Interviewer: How does a nanobody grip a surface where greasy side chains lie among charges and exposed backbone? Our target is a fungal Arf-GAP domain-containing protein.

Target: MSINKIATERNQRTLLELVAQPGNDVCADCKSRNPRWASYSLGIFICMNCASIHRKMGTHISKVKSLTMDTWSKEQVEVMKSTGNVKSNAHFNPDETKHPPPTNMIDQERDSDLEKFIRLAYTPRSQIPV

Starting nanobody: QVQLQQSGGGLVQAGGSLRLSCAASGRTFRFGYMGWFRQAPGKEREFVGGINLVAGSTTYADSVRGRFTISRDDAKATVYLQMNSLKPEDTAVYYCATRQYLDASRDPSGYSIWGQGTQVTVSS

Computed backbone of the complex, before any changes:
């Protein structure tokens, strides 16, 4: 039995336990329930739709993996374990009243607003607008 | 534009201590990680340690573990490197640097914004 196979199964189990914890069980960006993707560079659990937006932004900002379909290293799992949605949201979007997650009515408007929200939260900036 | 301003270097006798500071202009919560590197004359820049700016966890190179401590002051947007039990081989220019990702990278190419550098000289 391969040591890599045992470590891979343990890492996946750890991620599935983490994503079930309160705060991680909704998408960090859009708050949809039961996220199955994550950005291991930002320490957040996200839904498939937000994962595709993160992928569009480029790997210089966000690196995403499926919790179940991709292989995770111990180091990547440790980032998720030490971080999570609550801490990461507080760091990247500390004032939700100025940068609220979108809750609009139609998919086209929601996806556009969601992309703007995600770019604002995670794109490096020299200043933050008042 | 974000700039990293370093301070706190100098000359110290072996066994002594120094504290380096790395202050960000703007808000540091937009970056995921702050690393410290050093470069001795004629050598490549090497990782010293760093801090996950979301979780607060720290990582250290083996050569400094137990002697160096990284801390931060979020109100001042400043990260500190406390260097204790200094040795002549710690003599180098020390750099702080940031990256978006939350994990440490020991490769300098993983960092996008660099401080100007601070000389630390440890006499025997």
């Amino acid at each position: 039995m391969s040591i890599n196979k045992i470590a891979t199964e343990r890492n996946q189990r750890t991620l599935l336990e983490l994503v079930a914890q309160p705060g991680n069980d909704v998408c960090a960006d859009c708050k949809s329930r039961n996220p199955r993707w994550a950005s291991y560079s930002l320490g957040i659990f996200i839904c498939m739709n937000c994962a595709s937006i993160h992928r569009k932004m480029g790997t210089h900002i966000s690196k995403v993996k499926s919790l179940t379909m991709d292989t995770w290293s111990k180091e990547q799992v440790e980032v998720m374990k030490s971080t999570g949605n609550v801490k990461s949201n507080a760091h990247f979007n500390p004032d939700e009243t100025k940068h609220p997650p979108p809750t609009n009515m139609i998919d086209q408007e929601r996806d556009s607003d969601l992309e703007k929200f995600i770019r604002l939260a995670y794109t490096p900036r020299s200043q933050i607008p008042v | 534009q974000v700039q990293l301003q370093q301070s706190g270097g100098g000359l110290v006798q072996a066994g002594g201590s120094l504290r380096l500071s790395c202050a960000a202009s703007g808000r540091t919560f937009r970056f995921g990680y702050m690393g410290w590197f050093r470069q001795a004359p004629g050598k490549e820049r090497e990782f010293v340690g760093g801090i996950n700016l979301v979780a607060g966890s720290t990582t250290y190179a083996d050569s400094v573990r137990g002697r160096f401590t990284i801390s931060r002051d979020d109100a001042k947007a400043t990260v500190y490197l406390q260097m204790n039990s200094l040795k002549p081989e710690d003599t180098a220019v020390y750099y702080c640097a940031t990256r978006q990702y939350l994990d440490a990278s020991r490769d300098p190419s993983g960092y996008s914004i660099w401080g100007q550098g601070t000389q630390v000289t440890v006499s025997s």

Designer: It has to cover the greasy parts while giving any buried polar group a partner. Every structure and outcome here is computed, and none is measured. Numbering runs sequentially along each chain, with no antibody scheme.

Interviewer: Would R30→K, in the nanobody's CDR1 loop, hurt how it sticks to the target?

Designer: No, likely no real effect. Arginine lies against target R125. Lysine rests on target F92 and hydrogen-bonds to the backbone of F92 and A121, but remains a positive charge near R125. The starting sequence stays as the working design, the one each trial is built on and compared with.

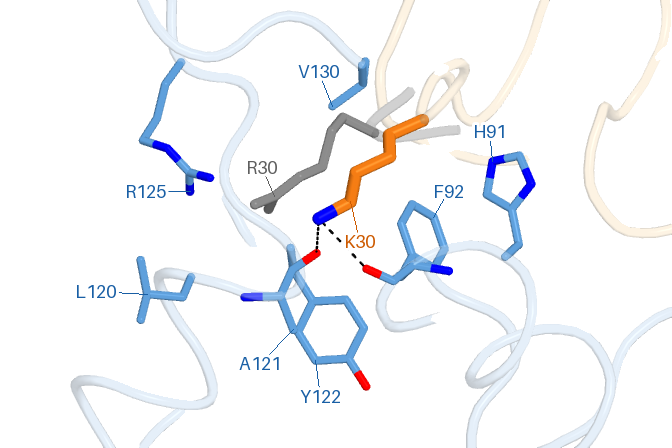
R30→K near target F92, A121 and R125, with the old side chain gray, the new one orange and target residues blue. Throughout, dashed lines are the polar contacts of just the one model drawn; the description keeps to bonds found in a majority of the models.

Interviewer: If F29→G were made, would binding suffer?

Designer: No, predicted binding actually improves. Both residues hydrogen-bond to target H91 through their backbone. The pose shifts and binder R30 gains contact with target P124, so shedding the ring may let CDR1 settle better. The working design takes G29.

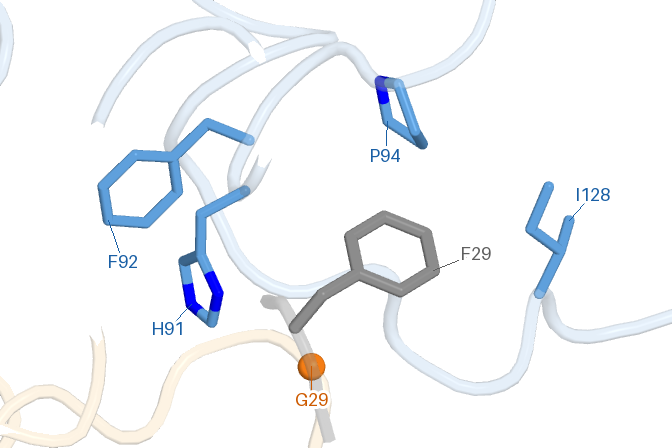
F29→G near target H91 and F92.

Interviewer: Would G29→S + Q100→R disrupt binding?

Designer: No, the pair is predicted to enhance it. S29 only grazes target H91. In CDR3, where Q100 skims the surface, arginine lies against target F92 and P124 and hydrogen-bonds to the backbone of A121 and Y122. Binder Y101 gains contacts as the pose moves, while R30 loses some. Neither substitution can be credited alone, and both carry forward.

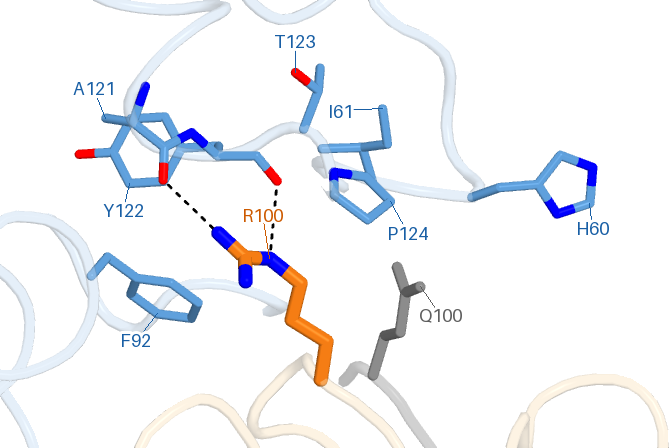
Q100→R near target F92, A121, Y122 and P124.

Interviewer: Does F31→V + S57→E disrupt the binder's association with the target?

Designer: Yes, modelled association is severely disrupted. Position 31 only brushes target H91 either way. In CDR2, glutamate puts a negative charge near target E78, where serine is neutral. Repulsion is plausible, though losing the CDR1 ring could also matter. Neither is kept.

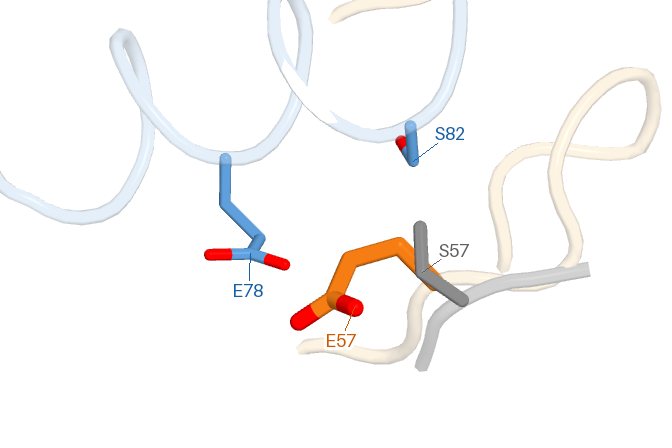
S57→E near target E78 and S82.

Interviewer: Would V54→A + T59→V + R100→S + I113→V hurt how the binder sticks?

Designer: Yes, it's predicted to hurt. A54 keeps target H91 but loses K87. S100 keeps target P124 but lacks arginine's backbone hydrogen bonds and F92 contact. Binder positions 59 and 113 make little or no contact, so the shortened side chains at 54 and 100 are the likelier causes. The working design stands.

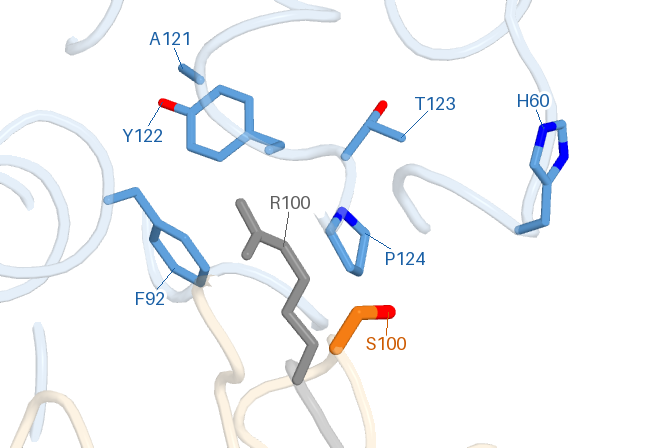
R100→S near target F92, A121, Y122 and P124.

Interviewer: If Y101→S were made alone, would binding suffer?

Designer: Yes, predicted binding suffers badly. This CDR3 tyrosine nestles against target S41, L42, I61 and F92 and hydrogen-bonds to the Y122 backbone. Serine retains only S41, and binder R100 loses contacts as the pose shifts. In this design, apparently, nothing makes up for the missing ring, so tyrosine stays.

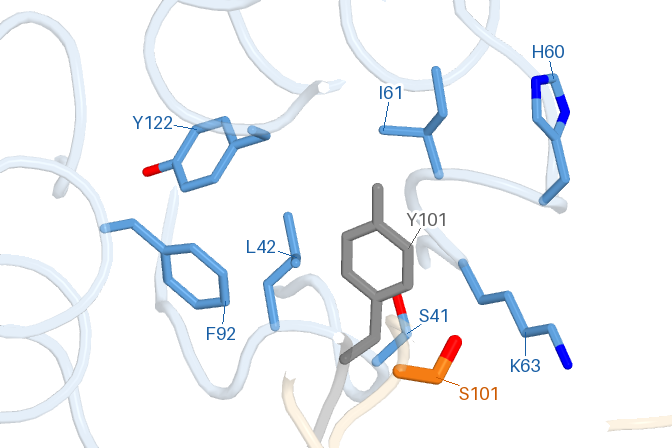
Y101→S near target S41, L42, I61 and F92.

Interviewer: Would S29→F + R100→Q + Y101→H + D103→E disrupt binding?

Designer: Yes, binding is expected to weaken. F29 reaches target P124 and Q127, but Q100 gives up target F92 and A121. H101 trades target L42, F92 and Y122 for the more polar T59, H60 and K63. E103 lacks aspartate's salt bridge to target K63. The losses seem to outweigh the gains, and the set is dropped.

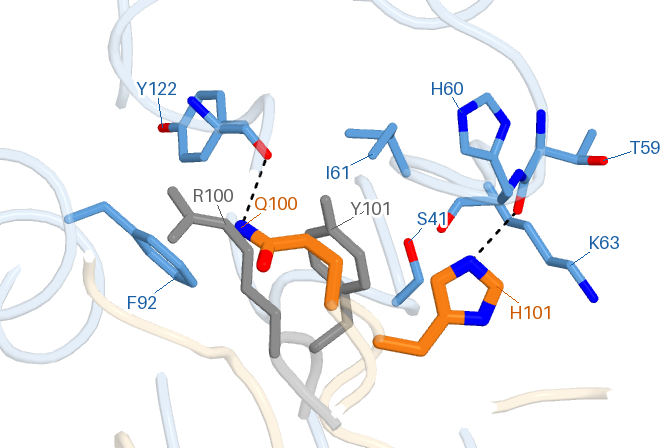
Y101→H + R100→Q near target H60, K63, F92 and Y122.

Interviewer: Does S29→I + S112→R disrupt association?

Designer: Yes, predicted association is far poorer. The variant has no reliable placement on the target. Beforehand, S29 grazes target H91 and S112 in CDR3 has no lasting contact, so the contacts don't explain the loss. Both serines stay.

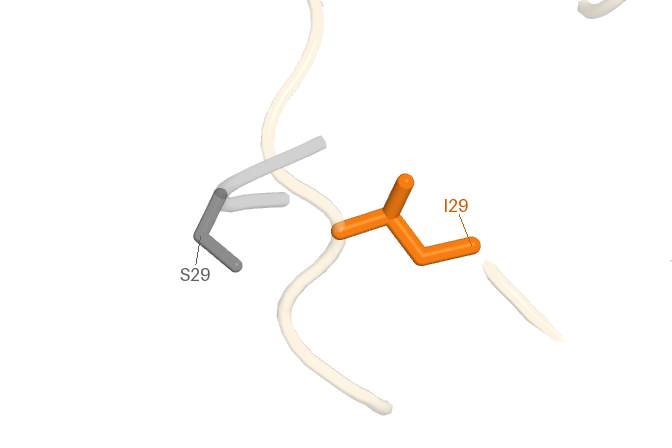
S29→I laid onto the earlier design's pose, with no target residue close enough to draw.

Interviewer: Would A55→G + Y101→L + L102→P + A104→P hurt the binder's grip?

Designer: No, likely no real effect. L101 still covers target S41, L42 and I61. P102 keeps target L42 and F92, but the backbone hydrogen bond to S41 goes, as might be expected of a residue with no amide hydrogen. G55 loosens against target S82, while P104 meets target E75. New hydrogen bonds from binder F31 and N52 may offset the losses. The working design is unchanged.

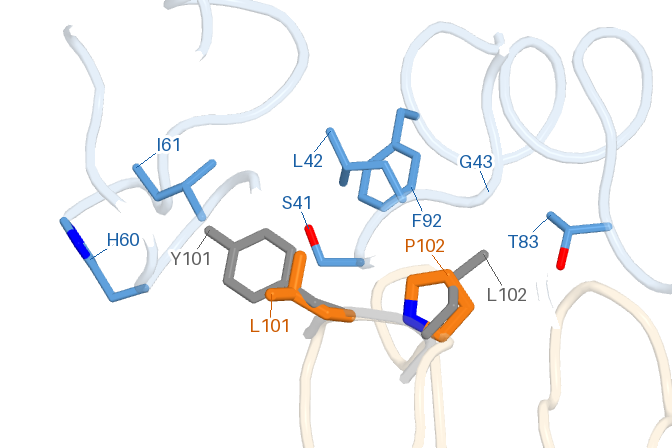
Y101→L + L102→P near target S41, L42, I61 and F92.

Interviewer: If R30→Q + Y101→K + L102→Y + S112→N were made, would binding suffer?

Designer: Yes, it would in the model. Q30 and N112 hardly touch the target. K101 keeps target L42 and F92 and bonds to the H60 and I61 backbone in place of Y122. Y102 spreads wider than leucine, reaching target H91, while binder V54 loses target H91 and K87. The larger ring may crowd CDR2, though this trial cannot isolate that. None is kept.

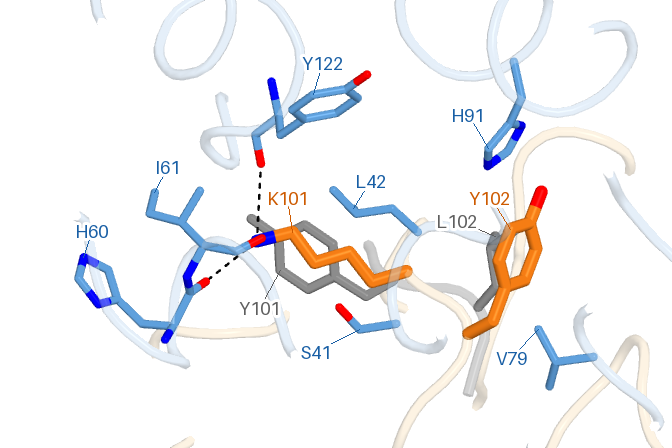
L102→Y + Y101→K near target S41, L42, I61 and H91.

Interviewer: Would R30→W + S57→T + Y101→S + D103→E disrupt binding?

Designer: No, it enhances predicted binding. Where R30 only brushes the surface, tryptophan lies against target I61, T123 and P124. T57 stays peripheral, S101 again holds only target S41, and E103 keeps the salt bridge to target K63. The pose shifts, and binder V54 gains target T83 and S88.

Since Y101→S alone is so costly, its companions must compensate in the model. Tryptophan may do so by covering target I61, which tyrosine vacates. All four enter the working design.

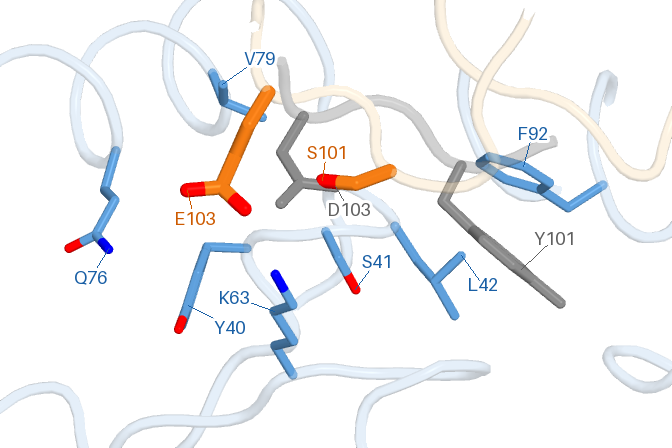
Y101→S + D103→E near target Y40, S41 and K63.

Interviewer: Does T28→K + G32→F + L102→W + E103→N disrupt association?

Designer: Yes, computed association falls sharply, with no dependable pose to inspect. In the working design, T28 and G32 make only glancing contact, L102 fits against target S41, L42, V79 and F92, and E103 pairs with target K63. Added bulk and a lost charge could each contribute. The set is discarded.

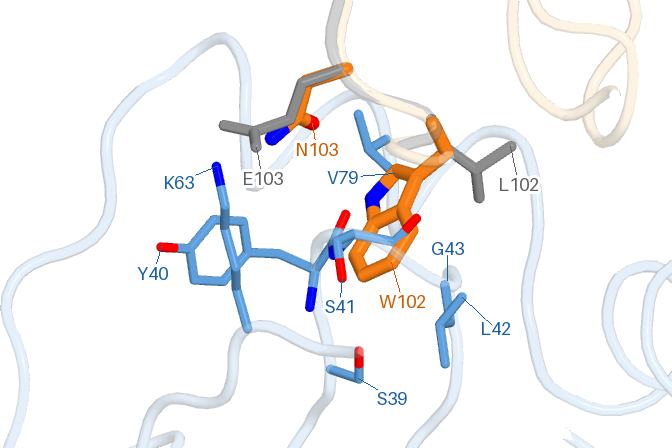
L102→W + E103→N laid onto the earlier design's pose, near target S41, L42, K63 and V79.

Interviewer: Would V54→D + A55→Y + T57→N + R100→I hurt how it sticks?

Designer: Yes, it's predicted to hurt greatly. The pose is uncertain, so I can only reason from the old contacts. Aspartate would put charge where valine meets target H91 and F92, tyrosine would add bulk against target S82, and isoleucine's side chain cannot replace arginine's hydrogen bonds to the target backbone. Binder T57 only skims S82. Nothing carries forward.

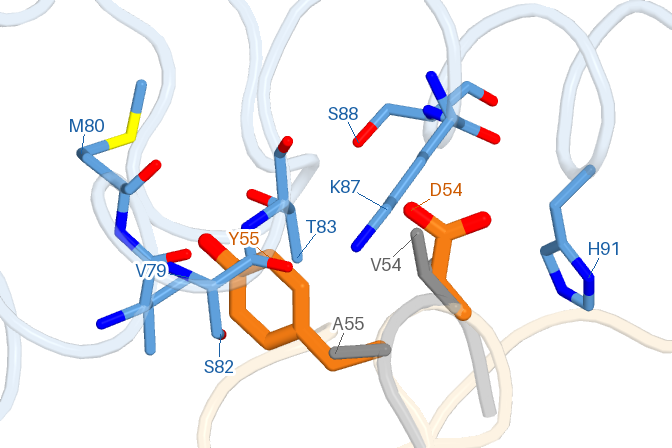
V54→D + A55→Y laid onto the earlier design's pose, near target S82, T83, K87 and H91.

Interviewer: If G32→F + L102→D were made, would binding suffer?

Designer: Yes, modelled binding suffers heavily, and no trustworthy pose emerges. Burying aspartate where leucine meets target L42, V79 and F92 should be costly. But G32→F, beside target F92, also accompanies L102→W, so it could underlie both results. The working design stands.

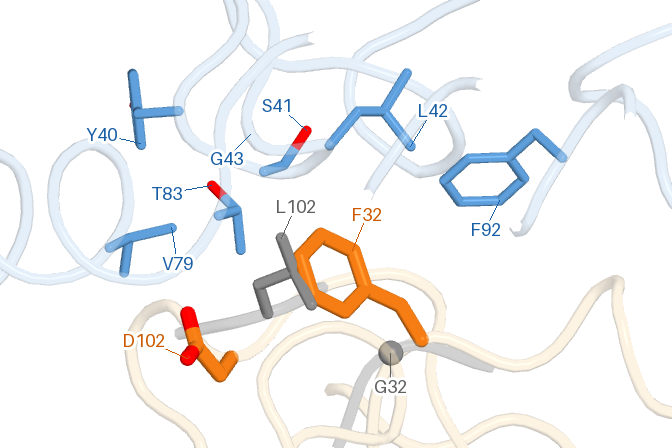
L102→D + G32→F near target L42, V79 and F92.

Interviewer: Would G26→R + R100→K disrupt binding?

Designer: Yes, predicted binding is badly disrupted. R26 only just reaches target Q127 and V130. Lysine keeps the charge at 100 but loses the hydrogen bonds to the backbone of target I61 and Y122, and binder W30 slips off target I61 and T123. Arginine's branched hydrogen-bonding tip may matter beyond its charge, although losing G26 could also reshape CDR1. Neither is kept.

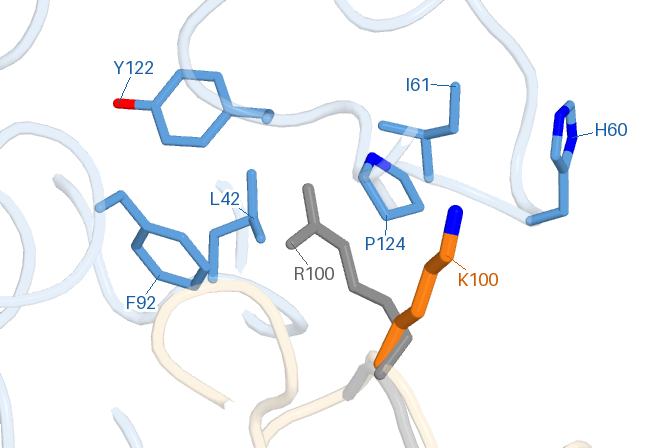
R100→K near target I61, Y122 and P124.

Interviewer: Does G26→V + A55→L disrupt association?

Designer: Yes, association is predicted to be far weaker. V26 grazes target P124, where glycine has no steady contact. L55 keeps target S82 and adds K87, but binder V54 loses target T83 and S88, and W30 loses target I61. Crowding in CDR2 or strain in CDR1 could be responsible. Both are dropped.

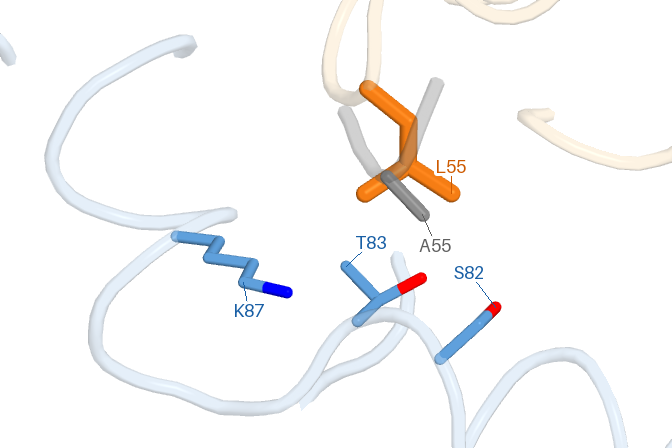
A55→L near target S82, T83 and K87.

Interviewer: Which design comes out best?

Designer: The one carrying F29→S + R30→W + S57→T + Q100→R + Y101→S + D103→E. It is predicted to bind far better than the start, with a confidently modelled interface.

Its sequence: QVQLQQSGGGLVQAGGSLRLSCAASGRTSWFGYMGWFRQAPGKEREFVGGINLVAGTTTYADSVRGRFTISRDDAKATVYLQMNSLKPEDTAVYYCATRRSLEASRDPSGYSIWGQGTQVTVSS

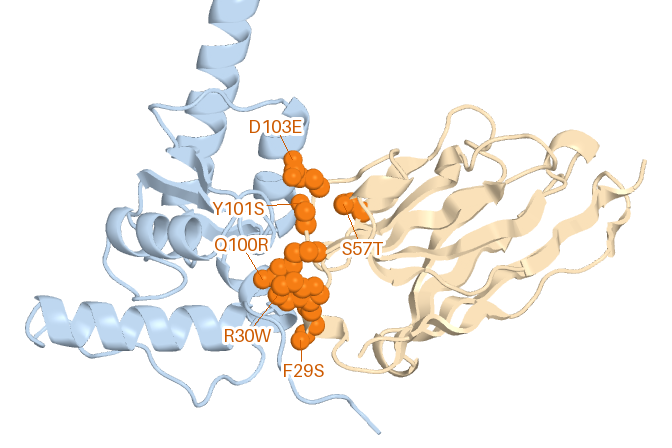
The whole final complex, with the target pale blue, the binder pale orange and side chains that differ from the start as orange spheres.

Interviewer: So what does this target want from a binder?

Designer: In CDR3, the predictions favor arginine at 100, hydrogen-bonded to the backbone of target I61 and Y122. They favor leucine at 102, pairing backbones with target S41 and covering L42, V79 and F92, though proline is tolerated in one combination. An acid at 103 can pair with target K63. In CDR2, they favor valine at 54, against target T83, K87, S88, H91 and F92, beside a small residue at 55.

In CDR1, they favor a small residue at 29, with the backbone at 31 bonding to target H91. The patch around target I61 appears to want a large hydrophobic partner, either tyrosine or leucine at 101, or tryptophan at 30.

They argue against shrinking 101 without compensation. More tentatively, because these substitutions come in groups, they argue against acids at 54, 57 or 102, added bulk at 32, 55 or 102, and replacing G26 or R100.